# Side-chain chemistry at a nanobody interface with a GIY-YIG protein

The target, a GIY-YIG domain-containing protein from Fibrobacter: MPHFVYMLRCAGNRIYTGYAVDVEARFEQHKSGKGAKFTKAFPPQCILRQFELNSHEEALRLEARIKKLPRPQKEMLAAGDEALAAELLAGLGETLEESRARKRREKRKNITSHDD

The starting nanobody: QVQLQESGGGLVQPGGSLRLSCAASGFTIESYQMYWVRQAPEKGLEWVSTIDPSTGRAYYKDSVKGRFTVSRDNAKNTLYLQMNSLKPEDAAQYYCARALVFAGFRIKPDYRGQGTQVTVSS

Predicted starting complex, target first:
């Protein structure tokens, strides 16, 4: 069963990020007013980008990462930027413990280098 | 049924120009972000350009900025890629694509056409 994270252009030049197993069916729900509170307030205009993940957990992690992005990065991601997508996809399959260990190593690097 | 058909490829010398067309049927290009992607021999699909149908904003891979222009004609349901100042590294099979999907680290369009070949030789 495929798991998708998708991005929509919505009214007022807004970007909505969501999860679905069938993005086109979900998009139609948004268009008919049966979707999210956000898309009821700001009707969807088009599908921007989709990400296919192997599991619901990976999809939820990616959705959260995308929602935290600053607007310029959301725009570049939605447009097709490969480098930003690769960064966001990295580590999605990690166990919780592996993710915590990686973040501790990254925190130590940032203390010494100040690079993101 | 969704169909995309690319055309306009050919053989040009370095510095030359080509205009690619992508005729869409089975959906309206206004409802989807449309992409140009390309594939050189023994390489994976590479993102080239995007047009956001709602805002009209165009985006380009850095290596083609200032040389390529994506555009569309909604009445004809057709996407275009004007390619100027072509370089040998631009040689590839070019595809238009709808709703670009990342499966792992690879690009996987939900639909694409057969592609059109662009060859640049000195």
């Amino acid at each position: 069963m495929p798991h998708f994270v998708y991005m929509l252009r919505c009214a007022g030049n807004r970007i909505y990020t969501g999860y679905a197993v069938d993005v086109e069916a979900r998009f139609e729900q948004h268009k008919s007013g049966k979707g999210a509170k956000f898309t009821k307030a700001f009707p969807p205009q088009c599908i921007l980008r989709q990400f296919e993940l192997n599991s619901h957990e990976e999809a939820l992690r990616l959705e959260a990462r995308i929602k935290k992005l600053p607007r310029p990065q959301k725009e570049m991601l939605a447009a097709g930027d490969e480098a930003l997508a690769a960064e966001l996809l990295a580590g999605l399959g990690e166990t919780l413990e592996e993710s915590r260990a990686r973040k501790r190593r990254e925190k130590r690097k940032n203390i010494t280098s100040h690079d993101d | 049924q969704v169909q995309l058909q690319e055309s306009g490829g050919g053989l040009v010398q370095p510095g030359g120009s080509l205009r690619l067309s992508c005729a869409a049927s089975g959906f309206t290009i206004e409802s989807y972000q449309m992409y140009w992607v390309r594939q050189a021999p023994e390489k994976g699909l590479e993102w080239v350009s995007t047009i956001d149908p709602s805002t009209g904003r165009a985006y380009y891979k850095d290596s083609v900025k200032g040389r390529f222009t994506v555009s569309r004609d909604n009445a004809k349901n057709t996407l275009y890629l004007q390619m100027n100042s072509l370089k040998p590294e631009d040689a590839a099979q070019y595809y238009c694509a709808r709703a670009l999907v990342f499966a792992g680290f690879r690009i996987k369009p939900d639909y694409r056409g057969q592609g059109t070949q662009v060859t640049v030789s000195s």

The site centred on the target's strand residues Q45 to E52, flanked by R9 and by helices carrying E24 and A78 to L89. The binder's CDR1 and CDR3 loops paired with the strand backbone, while CDR2 lay against the target's R9, Q45, C46 and A79. Numbering is sequential along each chain.

All structures and effects on binding were computed, not measured. Each variant was made from the best design so far, called the parent.

## The strand and its neighbouring helices

Predicted binding by the T50→I/A99→T/G104→I variant trailed that of the parent. Isoleucine lacks a hydroxyl, so position 50 lost its hydrogen bond to the backbone of target A79. T99 gained packing on target Q50, and I104 found no steady partner. The lost bond was a plausible cause, although no mutation was isolated.

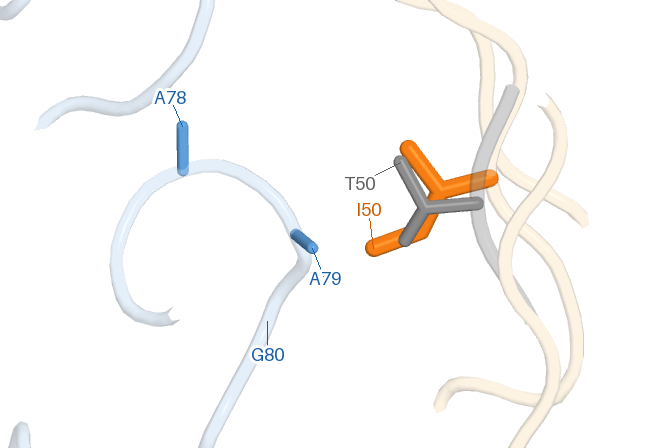
T50→I near A78, A79 and G80, with the old side chain gray, the new one orange and target residues blue. Here and below, any dashes link polar atoms that lie close in one sampled model; the discussion ignores those that don't recur across predictions.

Our model suggested that S31→D/F102→Y/I107→K enhanced recognition of the target. D31 touched target F27 and formed a salt bridge with K31, despite the like charge of nearby E28. Y102 added a hydrogen bond to target R49, and K107 a salt bridge to target E82. Better polar pairing may explain the gain, and all three mutations were carried forward.

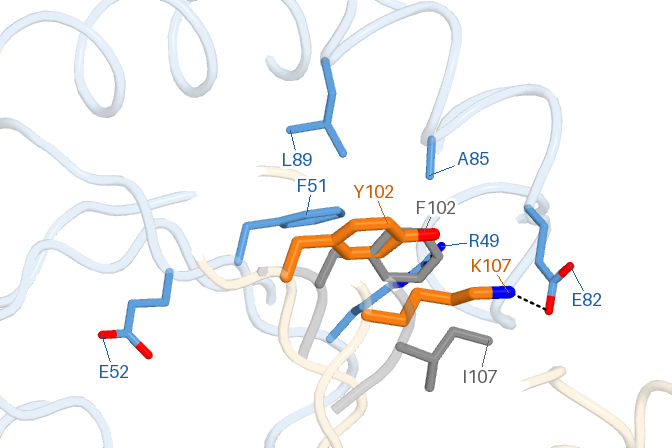
F102→Y and I107→K among target R49, F51, E52, E82, A85 and L89.

G104→Q yielded a binder expected to grip about as firmly as the parent. The glutamine hydrogen-bonded to target N54 and E58, but binder Q33 lost its bond to the backbone of target L48, perhaps offsetting them. Glycine stayed.

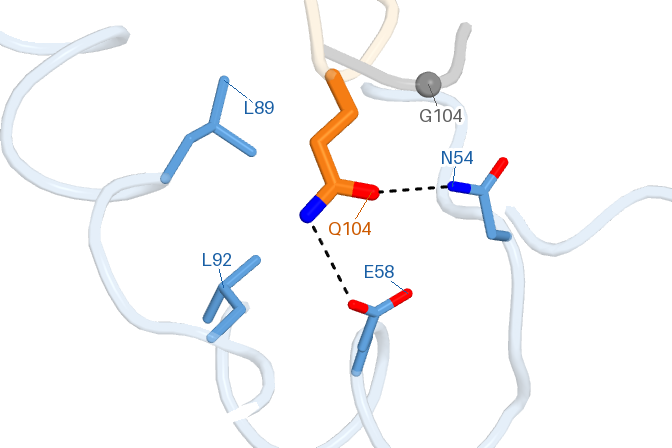
G104→Q with target N54, E58, L89 and L92.

Modelled binding by the K107→S variant surpassed that of the parent, which it replaced. Serine traded the salt bridge for hydrogen bonds to both R49 and E82 of the target, while binder Y102 let go of its bond to R49. A small, neutral hydroxyl probably suited these opposite charges better than a long cation did.

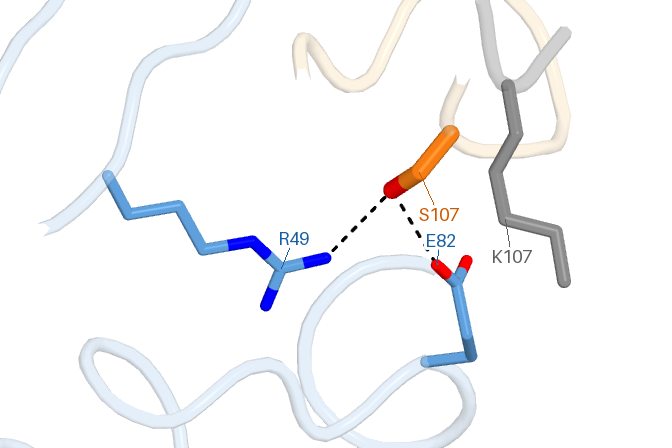
K107→S beside target R49 and E82.

The model indicated that D52→L/Y59→V/Y102→V hindered recognition. L52 could not maintain the salt bridge to target R9, although V59 still packed against target A79. V102 kept its backbone pairing but no longer reached the target helix at A85 and L89. The pose shifted, and binder D31 lost contacts too, so the cost may have been shared.

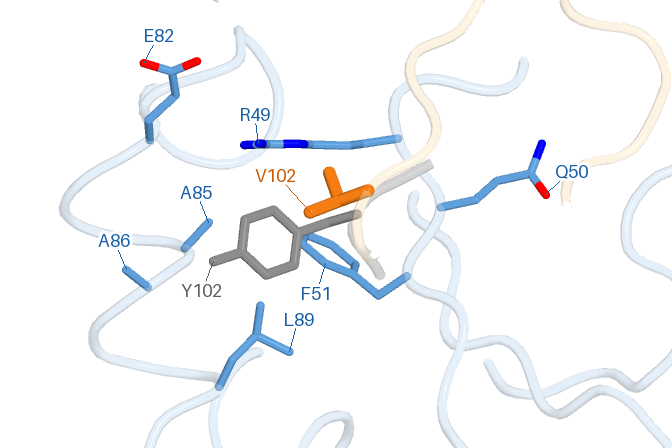
Y102→V with target R49, Q50, F51 and helix residues including A85 and L89.

A99→L/L100→N/V101→I gave a binder predicted to hold the target more firmly, and it became the parent. L99 packed against target I47 and Q50, where alanine had only grazed Q50. N100 turned a marginal contact into hydrogen bonds with target R49 and the Q50 backbone. I101 stayed on target Q50 but left F4. Fuller packing and a polar partner for arginine could both have helped.

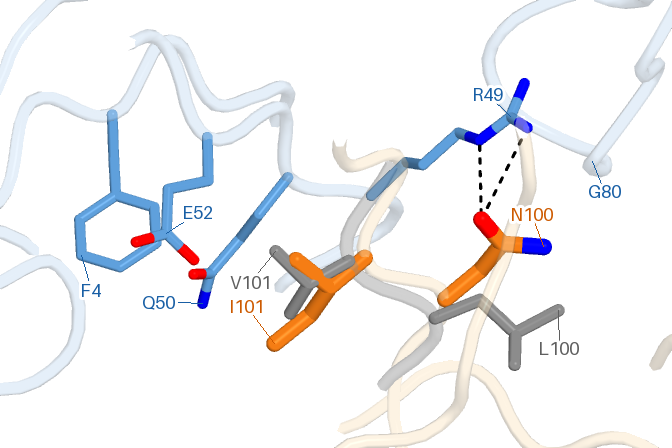
L100→N and V101→I near target F4, R49, Q50 and E52.

## The two ends of the strand

Computed binding by the P53→H/T55→G/R57→Y variant fell far behind the parent's. H53 and Y57 gained hydrogen bonds to target Q45 and N13, respectively. However, target R9 lost its salt bridge with binder D52 and its packing against binder positions 54 and 55, which may have outweighed the new bonds.

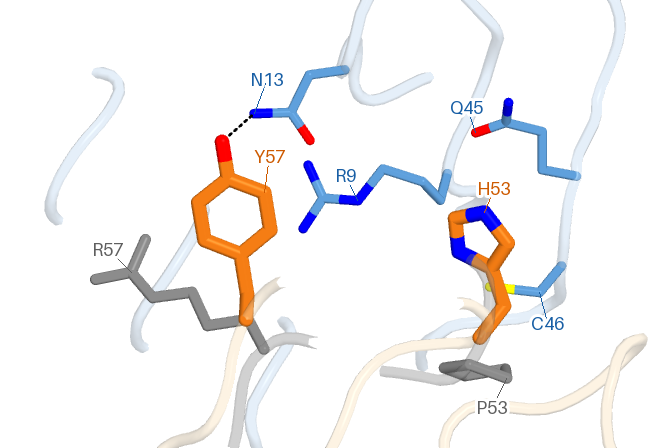
P53→H and R57→Y with target R9, N13, Q45 and C46.

Our model suggested that Y102→L impaired recognition. Tyrosine had rested on target F51, A85 and L89 while its backbone paired with Q50 and E52. Leucine packed only against target E82, and binder N100 and S107 also lost bonds. The ring apparently helped to seat the whole loop.

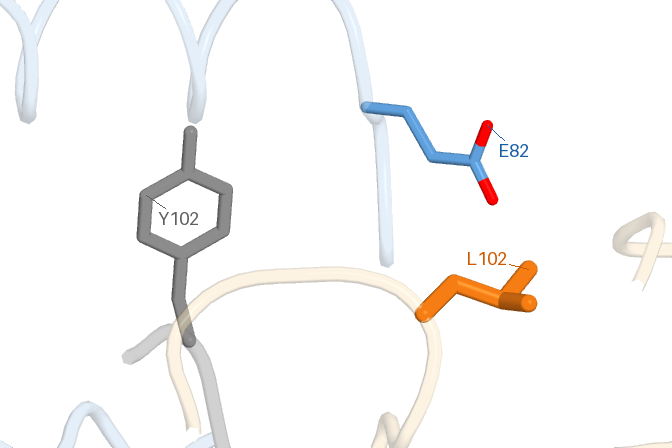
Y102→L near target E82, with the old binder laid onto the new pose.

P53→H/R57→Y/A103→S yielded a binder expected to grip far less firmly. Proline's packing on target C46 disappeared, and neither H53 nor Y57 found a steady partner. A new hydrogen bond from S103 to target E52 evidently did not compensate.

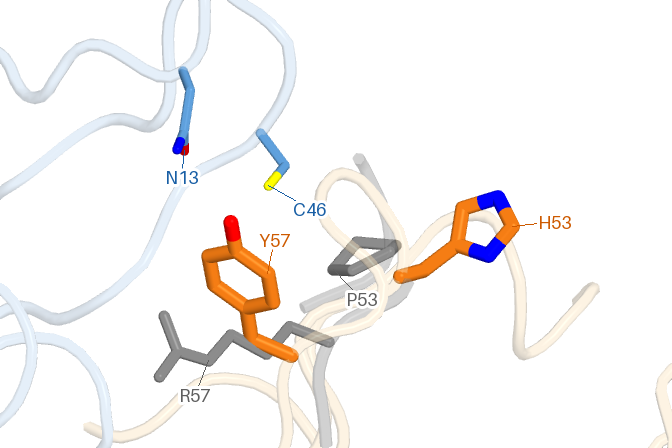
P53→H and R57→Y with target N13 and C46.

Predicted binding by the P53→H/S54→D/R57→Y variant trailed the parent's by a wide margin. P53 and S54 had packed against the target patch of R9, Q45 and C46. The variant could not be placed reliably, so its contacts offered no explanation.

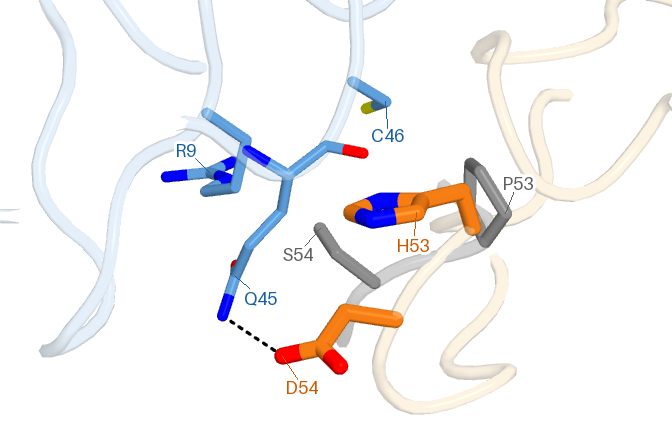
P53→H and S54→D beside target R9, Q45 and C46.

According to the model, E30→S/R57→Y/A103→S left recognition about the same, and the parent was retained. Positions 30 and 103 only brushed the target before and after, and position 57 made no lasting contact. Because Y57 and S103 were tolerated here, H53 became the likeliest culprit in the variants that carried it.

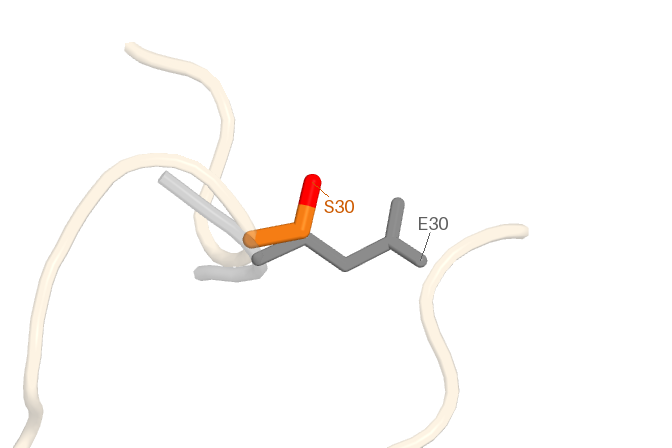
E30→S, with no target residue close enough to draw.

S54→G produced a binder predicted to hold the target far less firmly, with no dependable pose. Serine had packed against target R9 and Q45. Glycine removes that side chain and frees the backbone, so lost packing, a looser CDR2 or both could have been responsible.

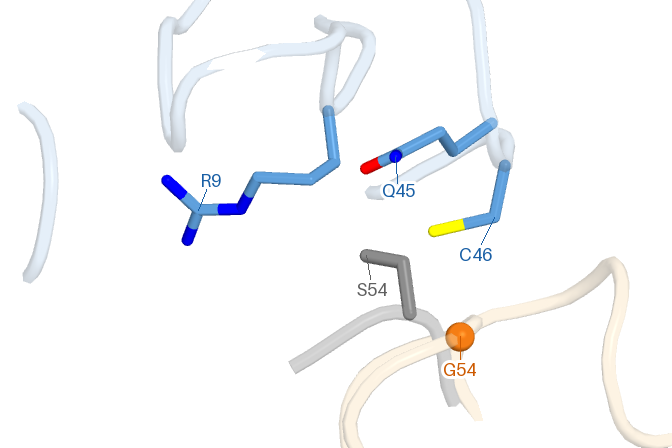
S54→G near target R9, Q45 and C46, with the variant laid onto the parent's pose.

## The middle of the strand and its flanks

Modelled binding by the Q33→W variant fell far short of the parent's. Q33 had paired its backbone with target I47 and hydrogen-bonded to the backbones of L48 and A78. No trustworthy pose emerged, but a bulky indole probably could neither fit this space nor reproduce the amide's bonds.

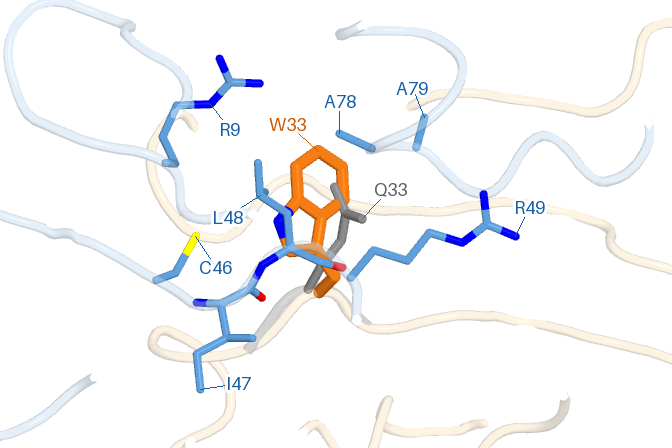
Q33→W among target residues including I47, L48 and A78, with the variant laid onto the parent's pose.

Our model suggested that D31→V/Y32→R/N100→Y greatly hindered recognition. R32 formed a salt bridge with target E24, and Y100 a hydrogen bond with target E82. Yet binder positions 31 and 100 lost their backbone pairing with target I47 and Q50, and the asparagine's bond to R49 went too. The new contacts seemed a poor exchange for strand pairing.

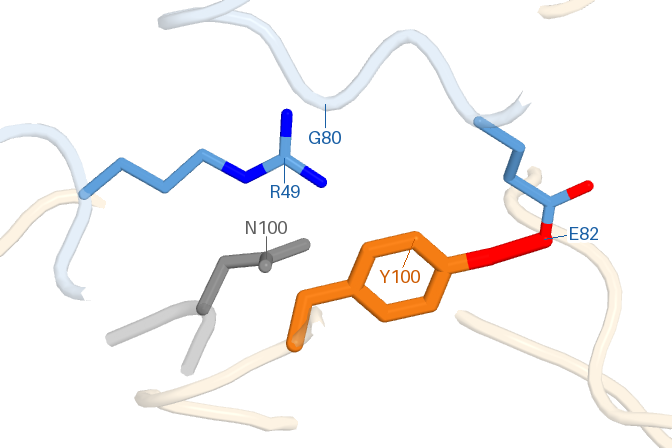
N100→Y with target R49, G80 and E82.

P53→Q/T55→Y/G104→S yielded a binder expected to grip much more weakly. In the parent, P53 touched target C46 and T55 touched target R9, while G104 had no stable contact. That pointed toward the CDR2 mutations, though the new pose was too uncertain to confirm it.

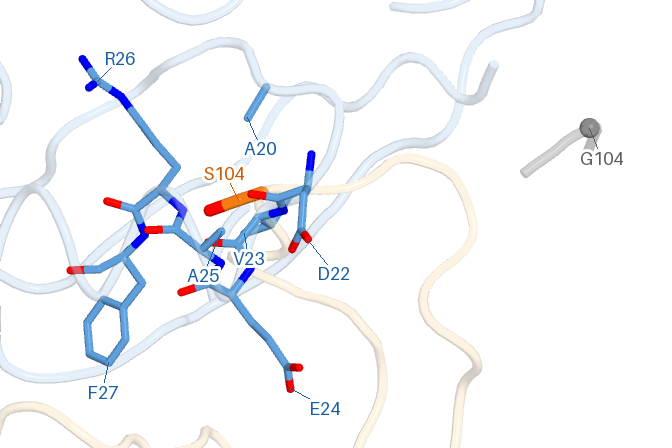
G104→S with target A20 and D22 to F27, with the variant laid onto the parent's pose.

Computed binding by the Y59→V/N100→D/S107→R variant lagged far behind the parent's. D100 and R107 formed salt bridges with target R49 and E82, respectively, but R107 also brought positive charge close to R49. V59 scarcely reached target A79, and binder Y35 lost its bond to the target's L48 backbone. Repulsion and lost contacts may both have contributed.

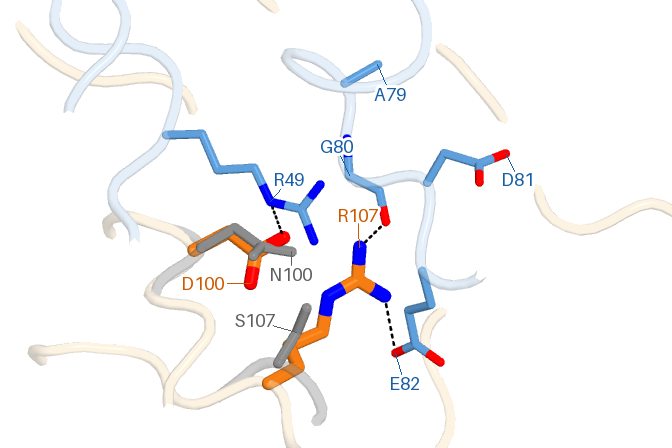
N100→D and S107→R near target R49, G80 and E82.

## What this target wants

The best design carried S31→D/A99→L/L100→N/V101→I/F102→Y/I107→S. It was predicted to bind far better than the starting nanobody, with a confidently modelled interface.

Its sequence: QVQLQESGGGLVQPGGSLRLSCAASGFTIEDYQMYWVRQAPEKGLEWVSTIDPSTGRAYYKDSVKGRFTVSRDNAKNTLYLQMNSLKPEDAAQYYCARLNIYAGFRSKPDYRGQGTQVTVSS

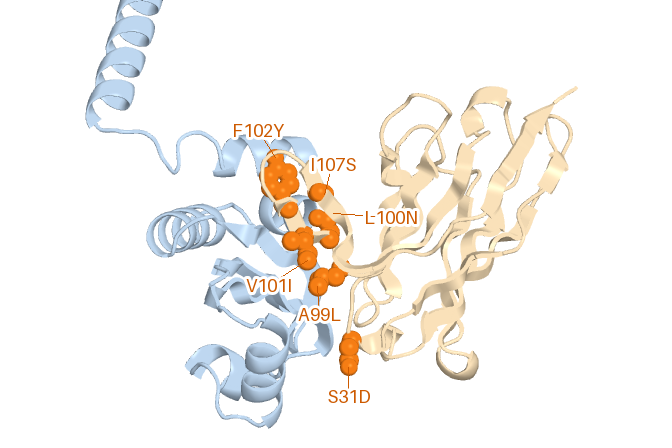
The final complex, with the target pale blue, the binder pale orange and side chains that differ from the start as orange spheres.

The predictions favored backbone pairing along the target strand, through binder positions 31, 33, 100 and 102. They preferred glutamine to tryptophan at 33, and an aromatic ring at 102 that spanned target F51 and the adjacent helix. Around target R49 and E82, they favored compact, neutral hydrogen-bonding groups: serine at 107 and asparagine at 100, the latter introduced together with the hydrophobic L99 and I101.

In CDR2, they favored keeping T50 and Y59 against target A79, and D52, P53, S54 and T55 around target R9, Q45 and C46, although only S54 was tested alone. The changes to avoid were glycine at 54, tryptophan at 33, leucine at 102 and probably larger residues at 53. Extra salt bridges and hydrogen bonds did not by themselves ensure stronger predicted binding.